Engineer: The target is 6-carboxy-5,6,7,8-tetrahydropterin synthase.

Its sequence is: MEEVKIKEFVSLTKTYRFSAGHRLYIKELSEEENFRIFDTCSNPNGHGHDYYVHVKVAGDIDPESGMILNLQELDETVNIVIDELDHRRLDIEVPYFEVNQPTGENIAKYMWERIKPDLGDKLIHLKLSETSNSYFEYYEEDNYPYER

The starting minibinder is: QPEDDGDMEIEWFAEIGDEPIIYDVFVEDGRFRASLSDEVEAPVSPEAVSSAVRRVRRQLLAMGMRVEREEDGELEGEAHRRTPAEIAAALAAQ

Predicted complex (target, then binder):
Amino acid sequence: MEEVKIKEFVSLTKTYRFSAGHRLYIKELSEEENFRIFDTCSNPNGHGHDYYVHVKVAGDIDPESGMILNLQELDETVNIVIDELDHRRLDIEVPYFEVNQPTGENIAKYMWERIKPDLGDKLIHLKLSETSNSYFEYYEEDNYPYER
Amino acid sequence: QPEDDGDMEIEWFAEIGDEPIIYDVFVEDGRFRASLSDEVEAPVSPEAVSSAVRRVRRQLLAMGMRVEREEDGELEGEAHRRTPAEIAAALAAQ
């Protein structure tokens, strides 16, 4: 009995959202110097953005469940981090951003570093959108058995 | 404005025999649509397409989706998450 060889692989991108405020400034510099570096982003009152987070996972299909991972566990993992950031002033309320500027790049890096341990090799890409034309990506080199 | 949270995209890649196949699944507003991707030259074999559709359908059912229509290799339906018992029943019916 001969069977057709089948290799299959799935990737899934799920979108999450949060809103947060931040101020970009260097504590050791004067207000004037901070304004030259960060412009209005250094305003002591801060400012906010709506963020969209696109989390991409991939892997082999688990024959028992028929899925690459448990979607509820994915949501729980991501939402723990979302809840740390959502409706927060990042430079004040999130310890990581006491020593790291809460730029889009560093927010994406933070979320990647918080989510990666739970998802392991299945987490392949994270994209943070700050505006429709501004996004920040974090990813690892191709870990897939399937090349494109 | 960016899409609402909870939206989902799935890419299903396979080689069936020697034929590479990609299906794209988009989930939005509680609905899904799955179709053959044009990023890889479409396979010409009807047998490979039939096999892919069957496997994609099983994946969608396992994720708790309800397939309402299947025509010309395209699938669509409800993307509402079903209970584990409902999923098991749907898979057994396949």

Analyst: All structures and binding outcomes here are computed predictions, not laboratory measurements.

Engineer: What happens when the binder takes Ile10Glu + Trp12Asn + Ala14Leu?

Analyst: Predicted affinity falls sharply. In the starting binder's first strand, Ile10 rests against target Leu12, Trp12 covers target Glu8 and Val10 and hydrogen-bonds to that glutamate, and Ala14 touches it too. The mutant cannot be placed reliably, so its contacts are unknown. Making two hydrophobic positions polar is a plausible cause, though no mutation is isolated. The start remains our reference for comparison.

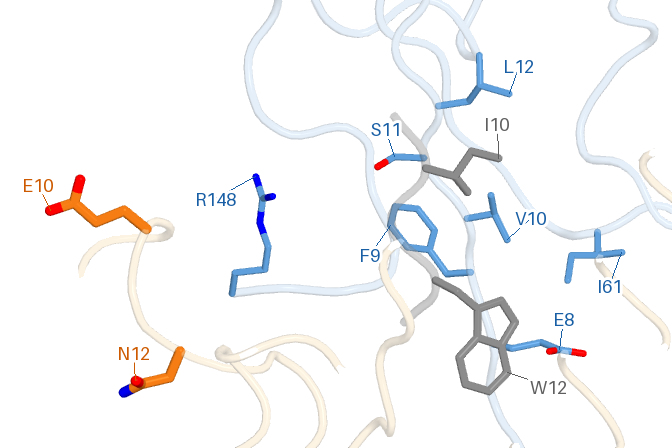
Trp12Asn and Ile10Glu, overlaid on the starting pose near target Glu8, Val10 and Leu12, with old side chains gray, new ones orange and target residues blue. The close-ups each come from a single predicted structure, whose polar contacts are dashed; the description keeps to bonds found in a majority of the models.

Engineer: How does Asp5Phe + Phe13Tyr + Gly17Trp fare?

Analyst: Predicted binding is about the same, and the reference stays. Binder residue 5 trades target Tyr16 and Arg17 for Leu71 and a backbone hydrogen bond to Lys14. Tyr13 keeps the old contacts and adds target Pro145, while Trp17 meets target Val4. Backbone bonds from binder positions 17 and 6 to target Lys5 and Thr15 disappear, so gains and losses may cancel.

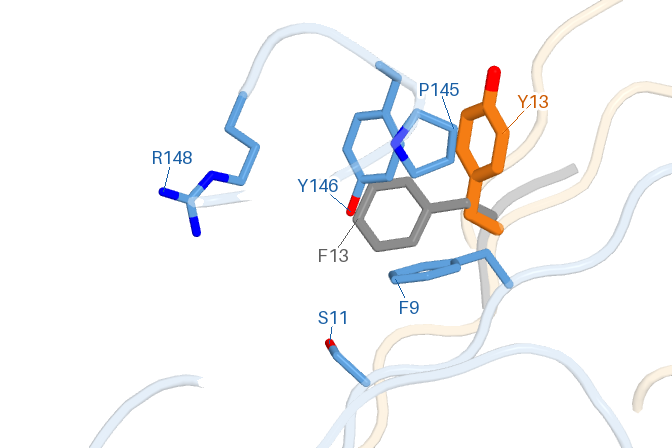
Phe13Tyr beside target Phe9, Pro145 and Tyr146.

Engineer: And Phe13Arg alone?

Analyst: The calculation has no real preference, so it isn't adopted. Binder Arg13 loses the ring's contacts with target Phe9 and Tyr146 but keeps the backbone hydrogen bond to Phe9. That pairing between strands may matter more here than an aromatic side chain.

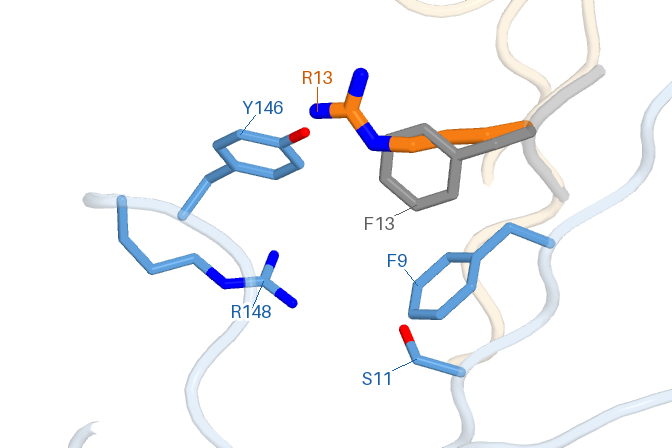
Phe13Arg near target Phe9, Ser11 and Tyr146.

Engineer: What does Asp5Ser do?

Analyst: It leaves predicted affinity essentially unchanged, and the reference stands. This binder loop residue leaves target Tyr16 and Arg17 and only grazes Lys14. Binder Gly6 loses its bond to target Thr15, while binder Asp24 gains a salt bridge to target Arg148. The original loop contacts appear replaceable.

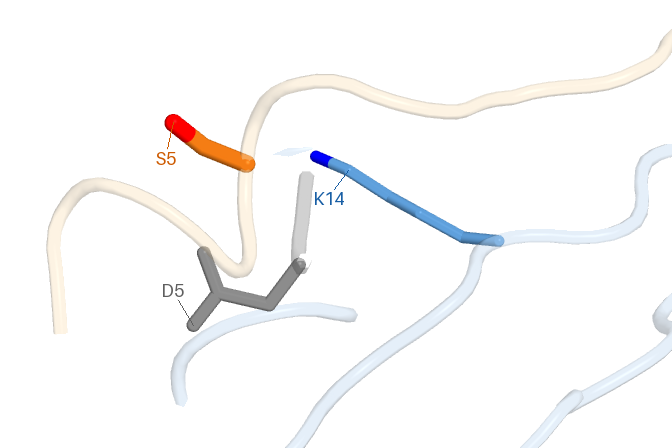
Asp5Ser near target Lys14, with the old binder overlaid on the new pose.

Engineer: What about Ala62Asp, in the binder's first helix?

Analyst: That is predicted to weaken binding, so alanine stays. Ala62 sits against target Gly66, which the aspartate hardly reaches. A methyl group can lie close to a glycine's backbone, whereas a carboxylate probably prefers to remain in water.

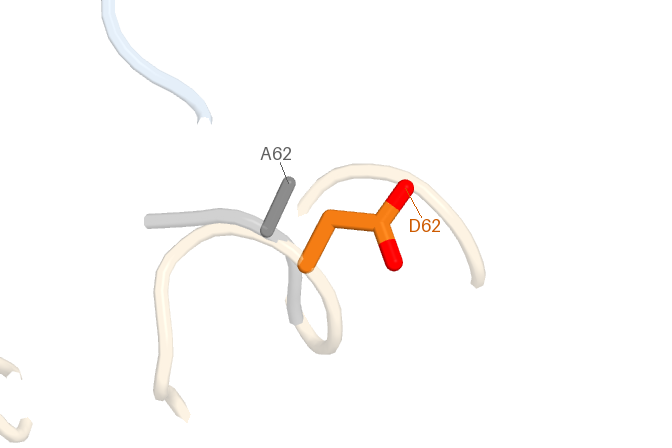
Ala62Asp, with the old binder overlaid on the new pose and no target residue near enough to draw.

Engineer: How about Asp7Thr + Gln59Ile + Arg81Ser?

Analyst: Predicted affinity holds level, and none is retained. Binder Ile59 makes firmer contact with target Ile61 than glutamine does. However, binder residue 7 loses its backbone bond to target Thr15, and residue 81 gives up faint contacts with target Asn70 and Gln72. A gain on the helix could be offsetting losses in the loops.

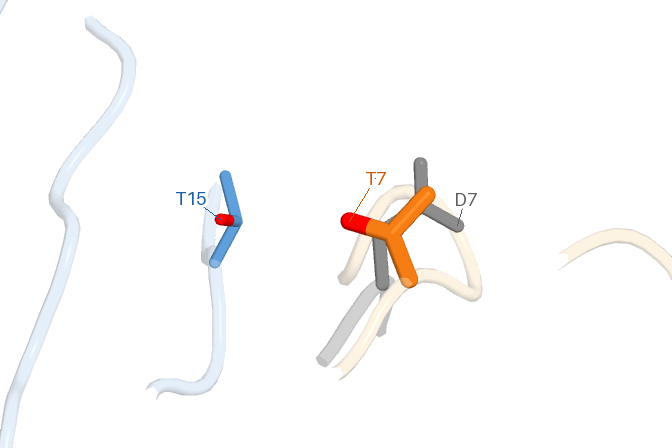
Asp7Thr beside target Thr15.

Engineer: What comes of Asp5Val + Phe13Arg + Ser51Ile?

Analyst: Predicted affinity rises, and this mutant becomes the reference. On the binder's helix, Ser51 only brushes target Ile6, whereas Ile51 lies against both Val4 and Ile6. Binder Val5 exchanges the contacts with target Tyr16 and Arg17 for a backbone bond to Lys14, and binder Arg13 keeps its strand pairing. Binder Arg81 also gains a salt bridge to target Asp75. Since Phe13Arg alone is neutral, the hydrophobic contact at 51 is an attractive explanation, but the gain belongs to the combination.

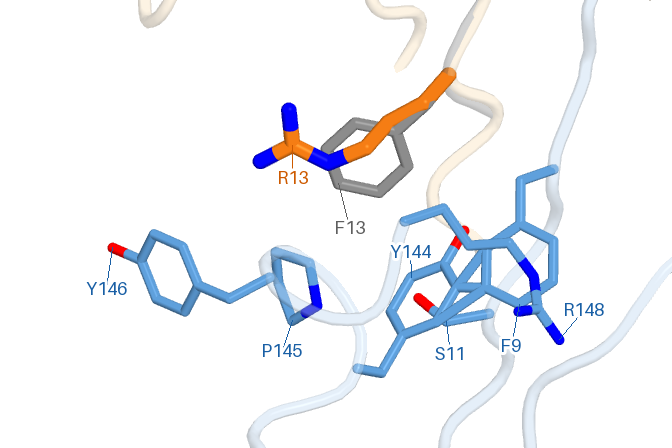
Phe13Arg among target Phe9, Tyr144, Pro145 and Tyr146.

Engineer: From that reference, what does Ile51Met change?

Analyst: Very little in predicted binding, so isoleucine stays. Both side chains touch target Val4 and Ile6, suggesting that this patch accepts either a branched or a flexible hydrophobic partner.

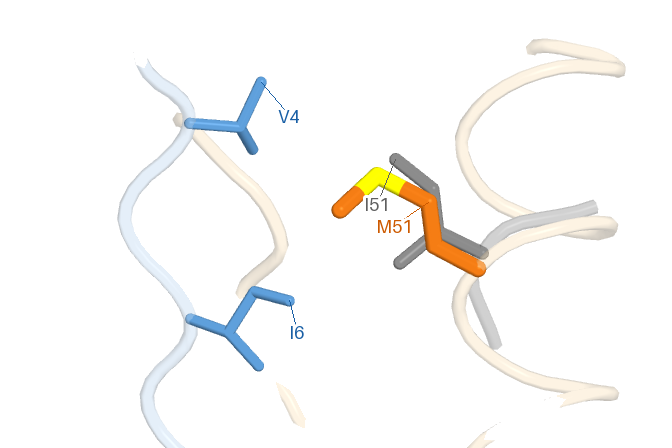
Ile51Met next to target Val4 and Ile6.

Engineer: And Gln59Tyr, further along the helix?

Analyst: It is predicted to strengthen binding and joins the reference. Glutamine only skims target Val10, Ile61, Gly66 and Met67, while tyrosine settles against Val10 and Ile61. Binder Arg55 also gains close contact with target Glu8. The broad ring probably covers this nonpolar surface better than a polar amide can.

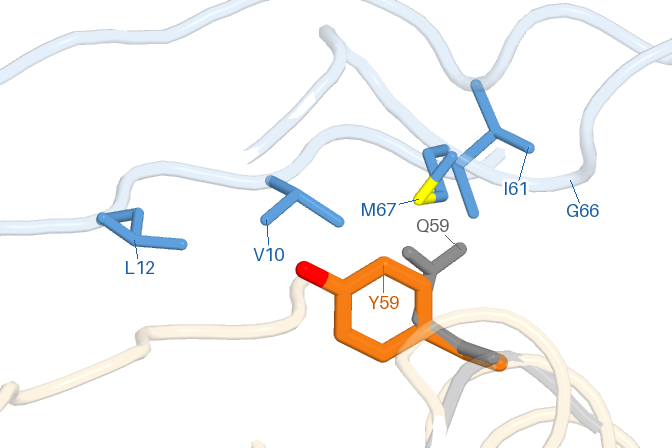
Gln59Tyr facing target Val10, Ile61 and Met67.

Engineer: Where does Asp7Asn + Ile10Pro + Ile16Met land?

Analyst: It is strongly disfavored by the calculation and set aside. The binder adopts another pose, in which positions 10 and 16 leave target Leu12 and Ile6 and find no stable partners. Position 7 loses its backbone bond to target Thr15 and merely grazes Glu141. Proline lacks an amide hydrogen and restricts the backbone, so it may disrupt the strand, though the other mutations could contribute.

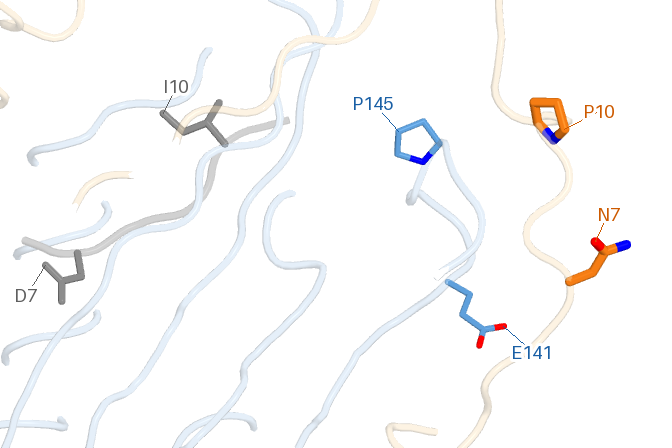
Ile10Pro and Asp7Asn with target Glu141 and Pro145, the old binder overlaid on the new pose.

Engineer: What is the result for Met8Gly + Glu15Leu + Gly17Tyr?

Analyst: Predicted affinity falls steeply, so the reference holds. Binder Met8 touches target Leu12, Lys14 and Leu71, and glycine has no side chain to replace it. Binder positions 15 and 17 lose their backbone bonds to target Lys7 and Lys5, turning instead to target Tyr146 and Val4. The strand seems to lose its grip at both ends, though the cost can't be divided among the mutations.

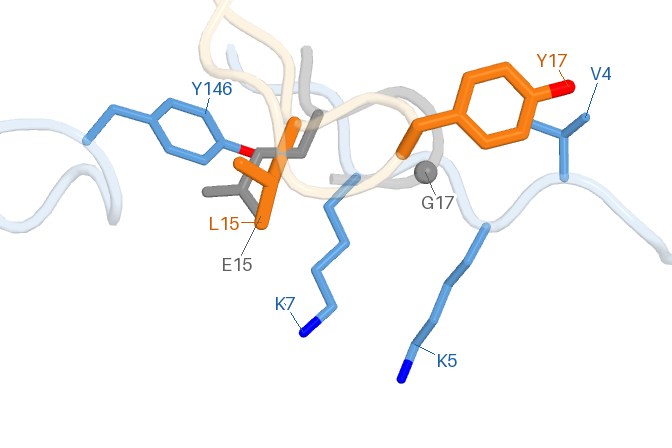
Glu15Leu and Gly17Tyr near target Val4, Lys5, Lys7 and Tyr146.

Engineer: How does Trp12Tyr compare?

Analyst: The two are about even in the calculation, and tryptophan stays. Tyrosine preserves the contact and hydrogen bond with target Glu8 and touches target Ile61 in place of Val10, while binder Ala14 slips away from the glutamate. Either aromatic side chain, each with a hydrogen-bond donor, appears to serve.

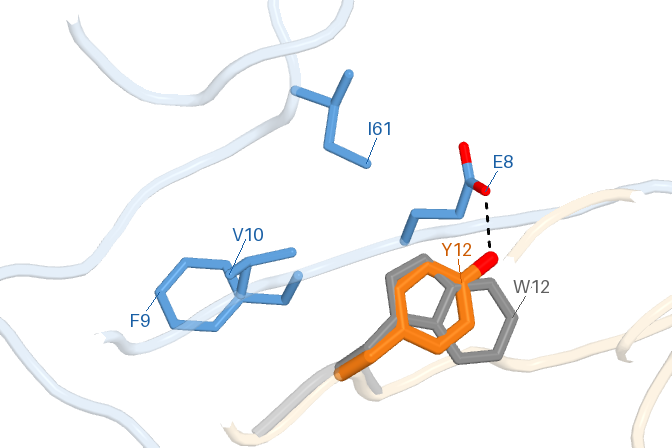
Trp12Tyr beside target Glu8, Val10 and Ile61.

Engineer: And the combination Trp12Tyr + Glu15Asp + Met63Glu?

Analyst: Predicted affinity again hardly moves, leaving the reference as it is. Binder Tyr12 behaves as before, and Asp15 keeps the backbone bond to target Lys7. Binder Glu63 touches target Met67 and Leu71 just as methionine does, perhaps using its methylene groups while the charge stays exposed.

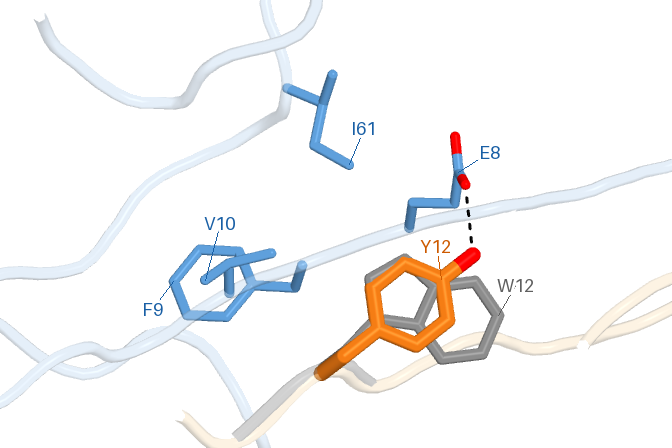
Trp12Tyr in the combined mutant, with target Glu8, Phe9, Val10 and Ile61.

Engineer: What about Met8Gln?

Analyst: The calculation disfavors it, so methionine is kept. Glutamine still reaches target Lys14 but loses Leu12 and Leu71, and binder Val5 loses its backbone bond to that lysine. The two side chains are similar in length, which suggests that methionine's nonpolar character is what suits the leucines.

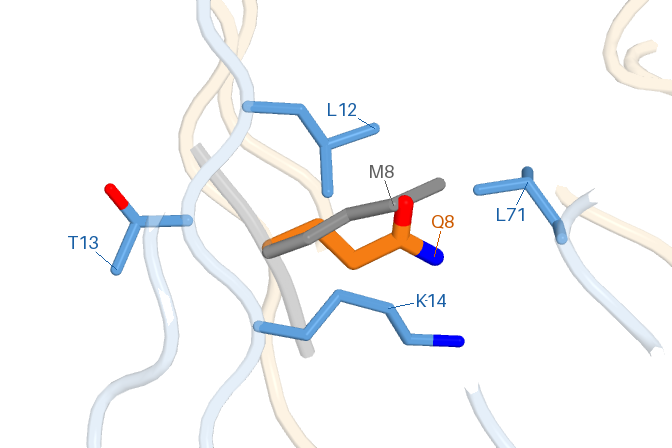
Met8Gln among target Leu12, Lys14 and Leu71.

Engineer: How does Trp12Gly + Arg13Phe + Met63Tyr turn out?

Analyst: It is predicted to weaken binding greatly and is dropped. Binder Gly12 loses the hydrogen bond and contact with target Glu8 and scarcely meets Val10. Binder Ala14 and Ile16 also lose hold of target Glu8 and Ile6. Binder Phe13 keeps its strand pairing, and Tyr63 adds target Leu12 and a hydrogen bond to the backbone of target Ile68. Removing the large ring at 12 probably outweighs those additions, though that mutation isn't seen alone.

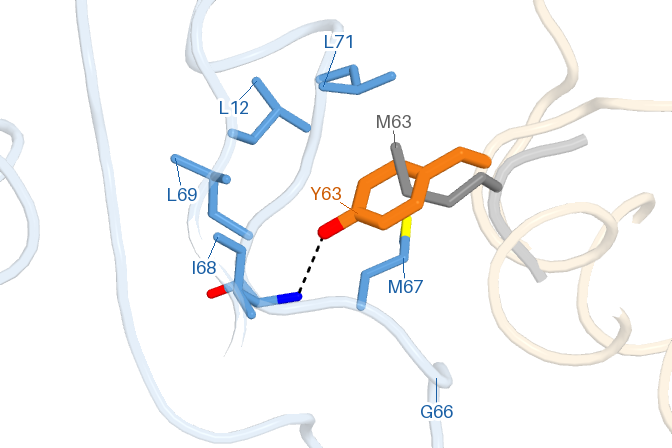
Met63Tyr near target Leu12, Met67, Ile68 and Leu71.

Engineer: What does Ile10Tyr do by itself?

Analyst: Predicted affinity falls a long way, so isoleucine remains. Tyrosine still touches target Leu12, but two helix contacts go: binder Arg55 no longer lies against target Glu8, nor binder Met63 against target Leu71. The ring may be too bulky to let strand and helix sit on the target together.

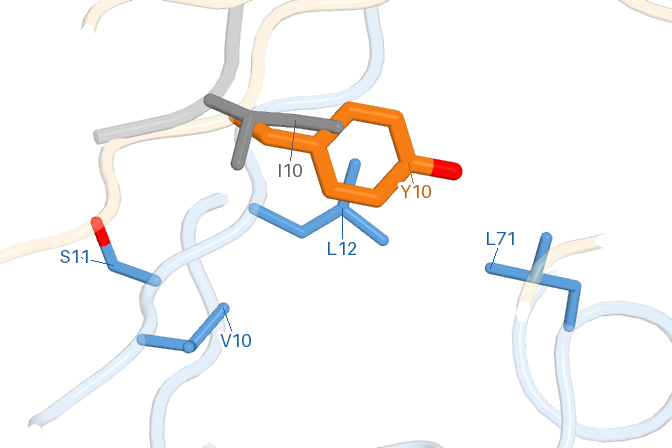
Ile10Tyr beside target Val10, Leu12 and Leu71.

Engineer: And Tyr59Val?

Analyst: Weaker binding is predicted, and tyrosine stays. Valine keeps target Val10 but loses Ile61. Binder Val5, Ala62 and Met63 gain contacts with target Leu71, Met67 and Leu12, respectively, without making up the difference. Spanning both target Val10 and Ile61 is probably the ring's advantage.

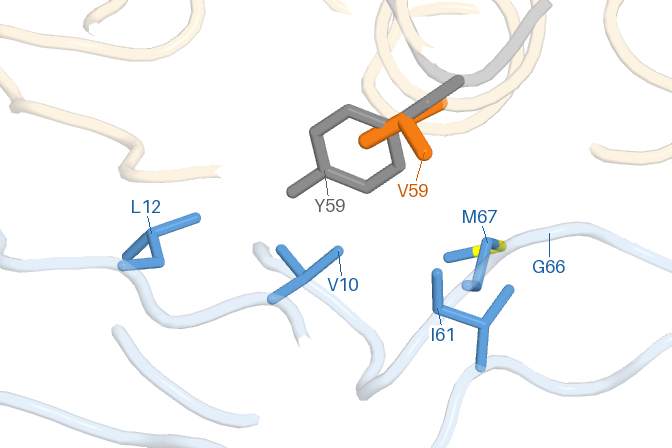
Tyr59Val facing target Val10, Leu12 and Ile61.

Engineer: What happens with Glu9Ser + Ile10Trp + Glu11Thr?

Analyst: This mutant is heavily disfavored by the calculation and isn't kept. Binder positions 9 and 11 retain their backbone bonds to target Thr13 and Ser11, and Trp10 touches target Val10 as well as Leu12. Yet the hydrogen bonds from binder Val5 to target Lys14 and binder Trp12 to target Glu8 vanish. Crowding at 10 would agree with Ile10Tyr, although removing the glutamates may matter too.

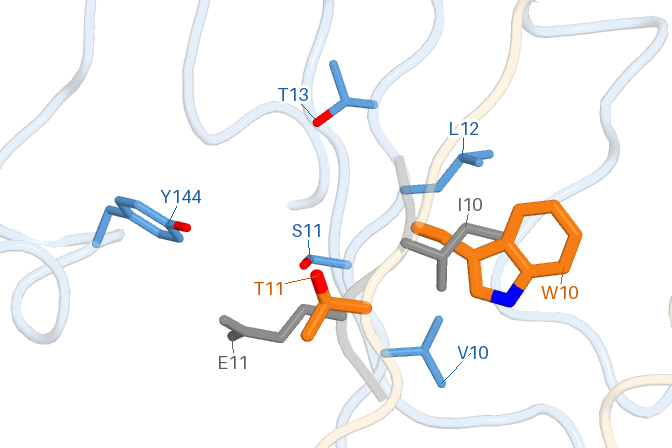
Glu11Thr and Ile10Trp near target Val10, Ser11, Leu12 and Thr13.

Engineer: Which design is best overall?

Analyst: The one carrying Asp5Val + Phe13Arg + Ser51Ile + Gln59Tyr. It is predicted to bind far more strongly than the start, and its interface is modelled with confidence.

Its sequence is: QPEDVGDMEIEWRAEIGDEPIIYDVFVEDGRFRASLSDEVEAPVSPEAVSIAVRRVRRYLLAMGMRVEREEDGELEGEAHRRTPAEIAAALAAQ

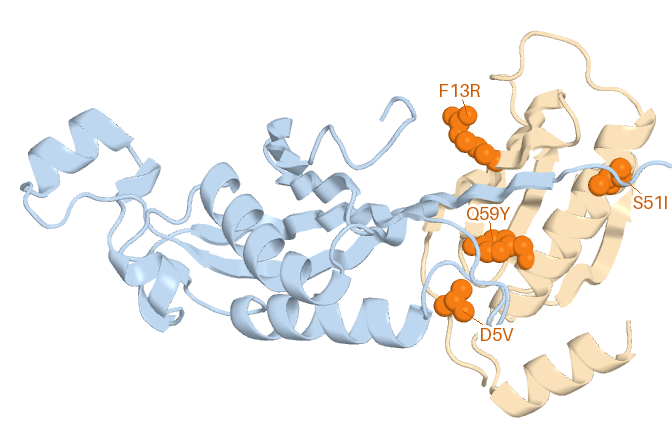
The whole final complex, with the target pale blue, the binder pale orange and side chains that differ from the start as orange spheres.

Engineer: So what does this target want from a binder?

Analyst: The predictions favor a strand paired along target Lys5 to Thr15, through backbone hydrogen bonds from the binder's odd-numbered positions 7 to 17. Some of these tolerate different side chains, such as phenylalanine or arginine at 13. The binder positions between them look more demanding: a nonpolar methionine at 8 for target Leu12 and Leu71, a compact isoleucine at 10 for target Leu12, and an aromatic hydrogen-bond donor at 12 for target Glu8.

On the binder's helix, they favor isoleucine or methionine at 51 near target Val4, tyrosine at 59 across target Val10 and Ile61, and alanine at 62 against target Gly66. Binder Arg55 and Arg81 form salt bridges to target Glu8 and Asp75, though their separate value is unknown.

The calculations argue against a bulky ring at binder position 10, glutamine at 8, shrinking 59 to valine and aspartate at 62. They also disfavor combinations that put proline or glutamate at 10, remove the ring at 12 or loosen the strand's ends, even when new contacts appear elsewhere.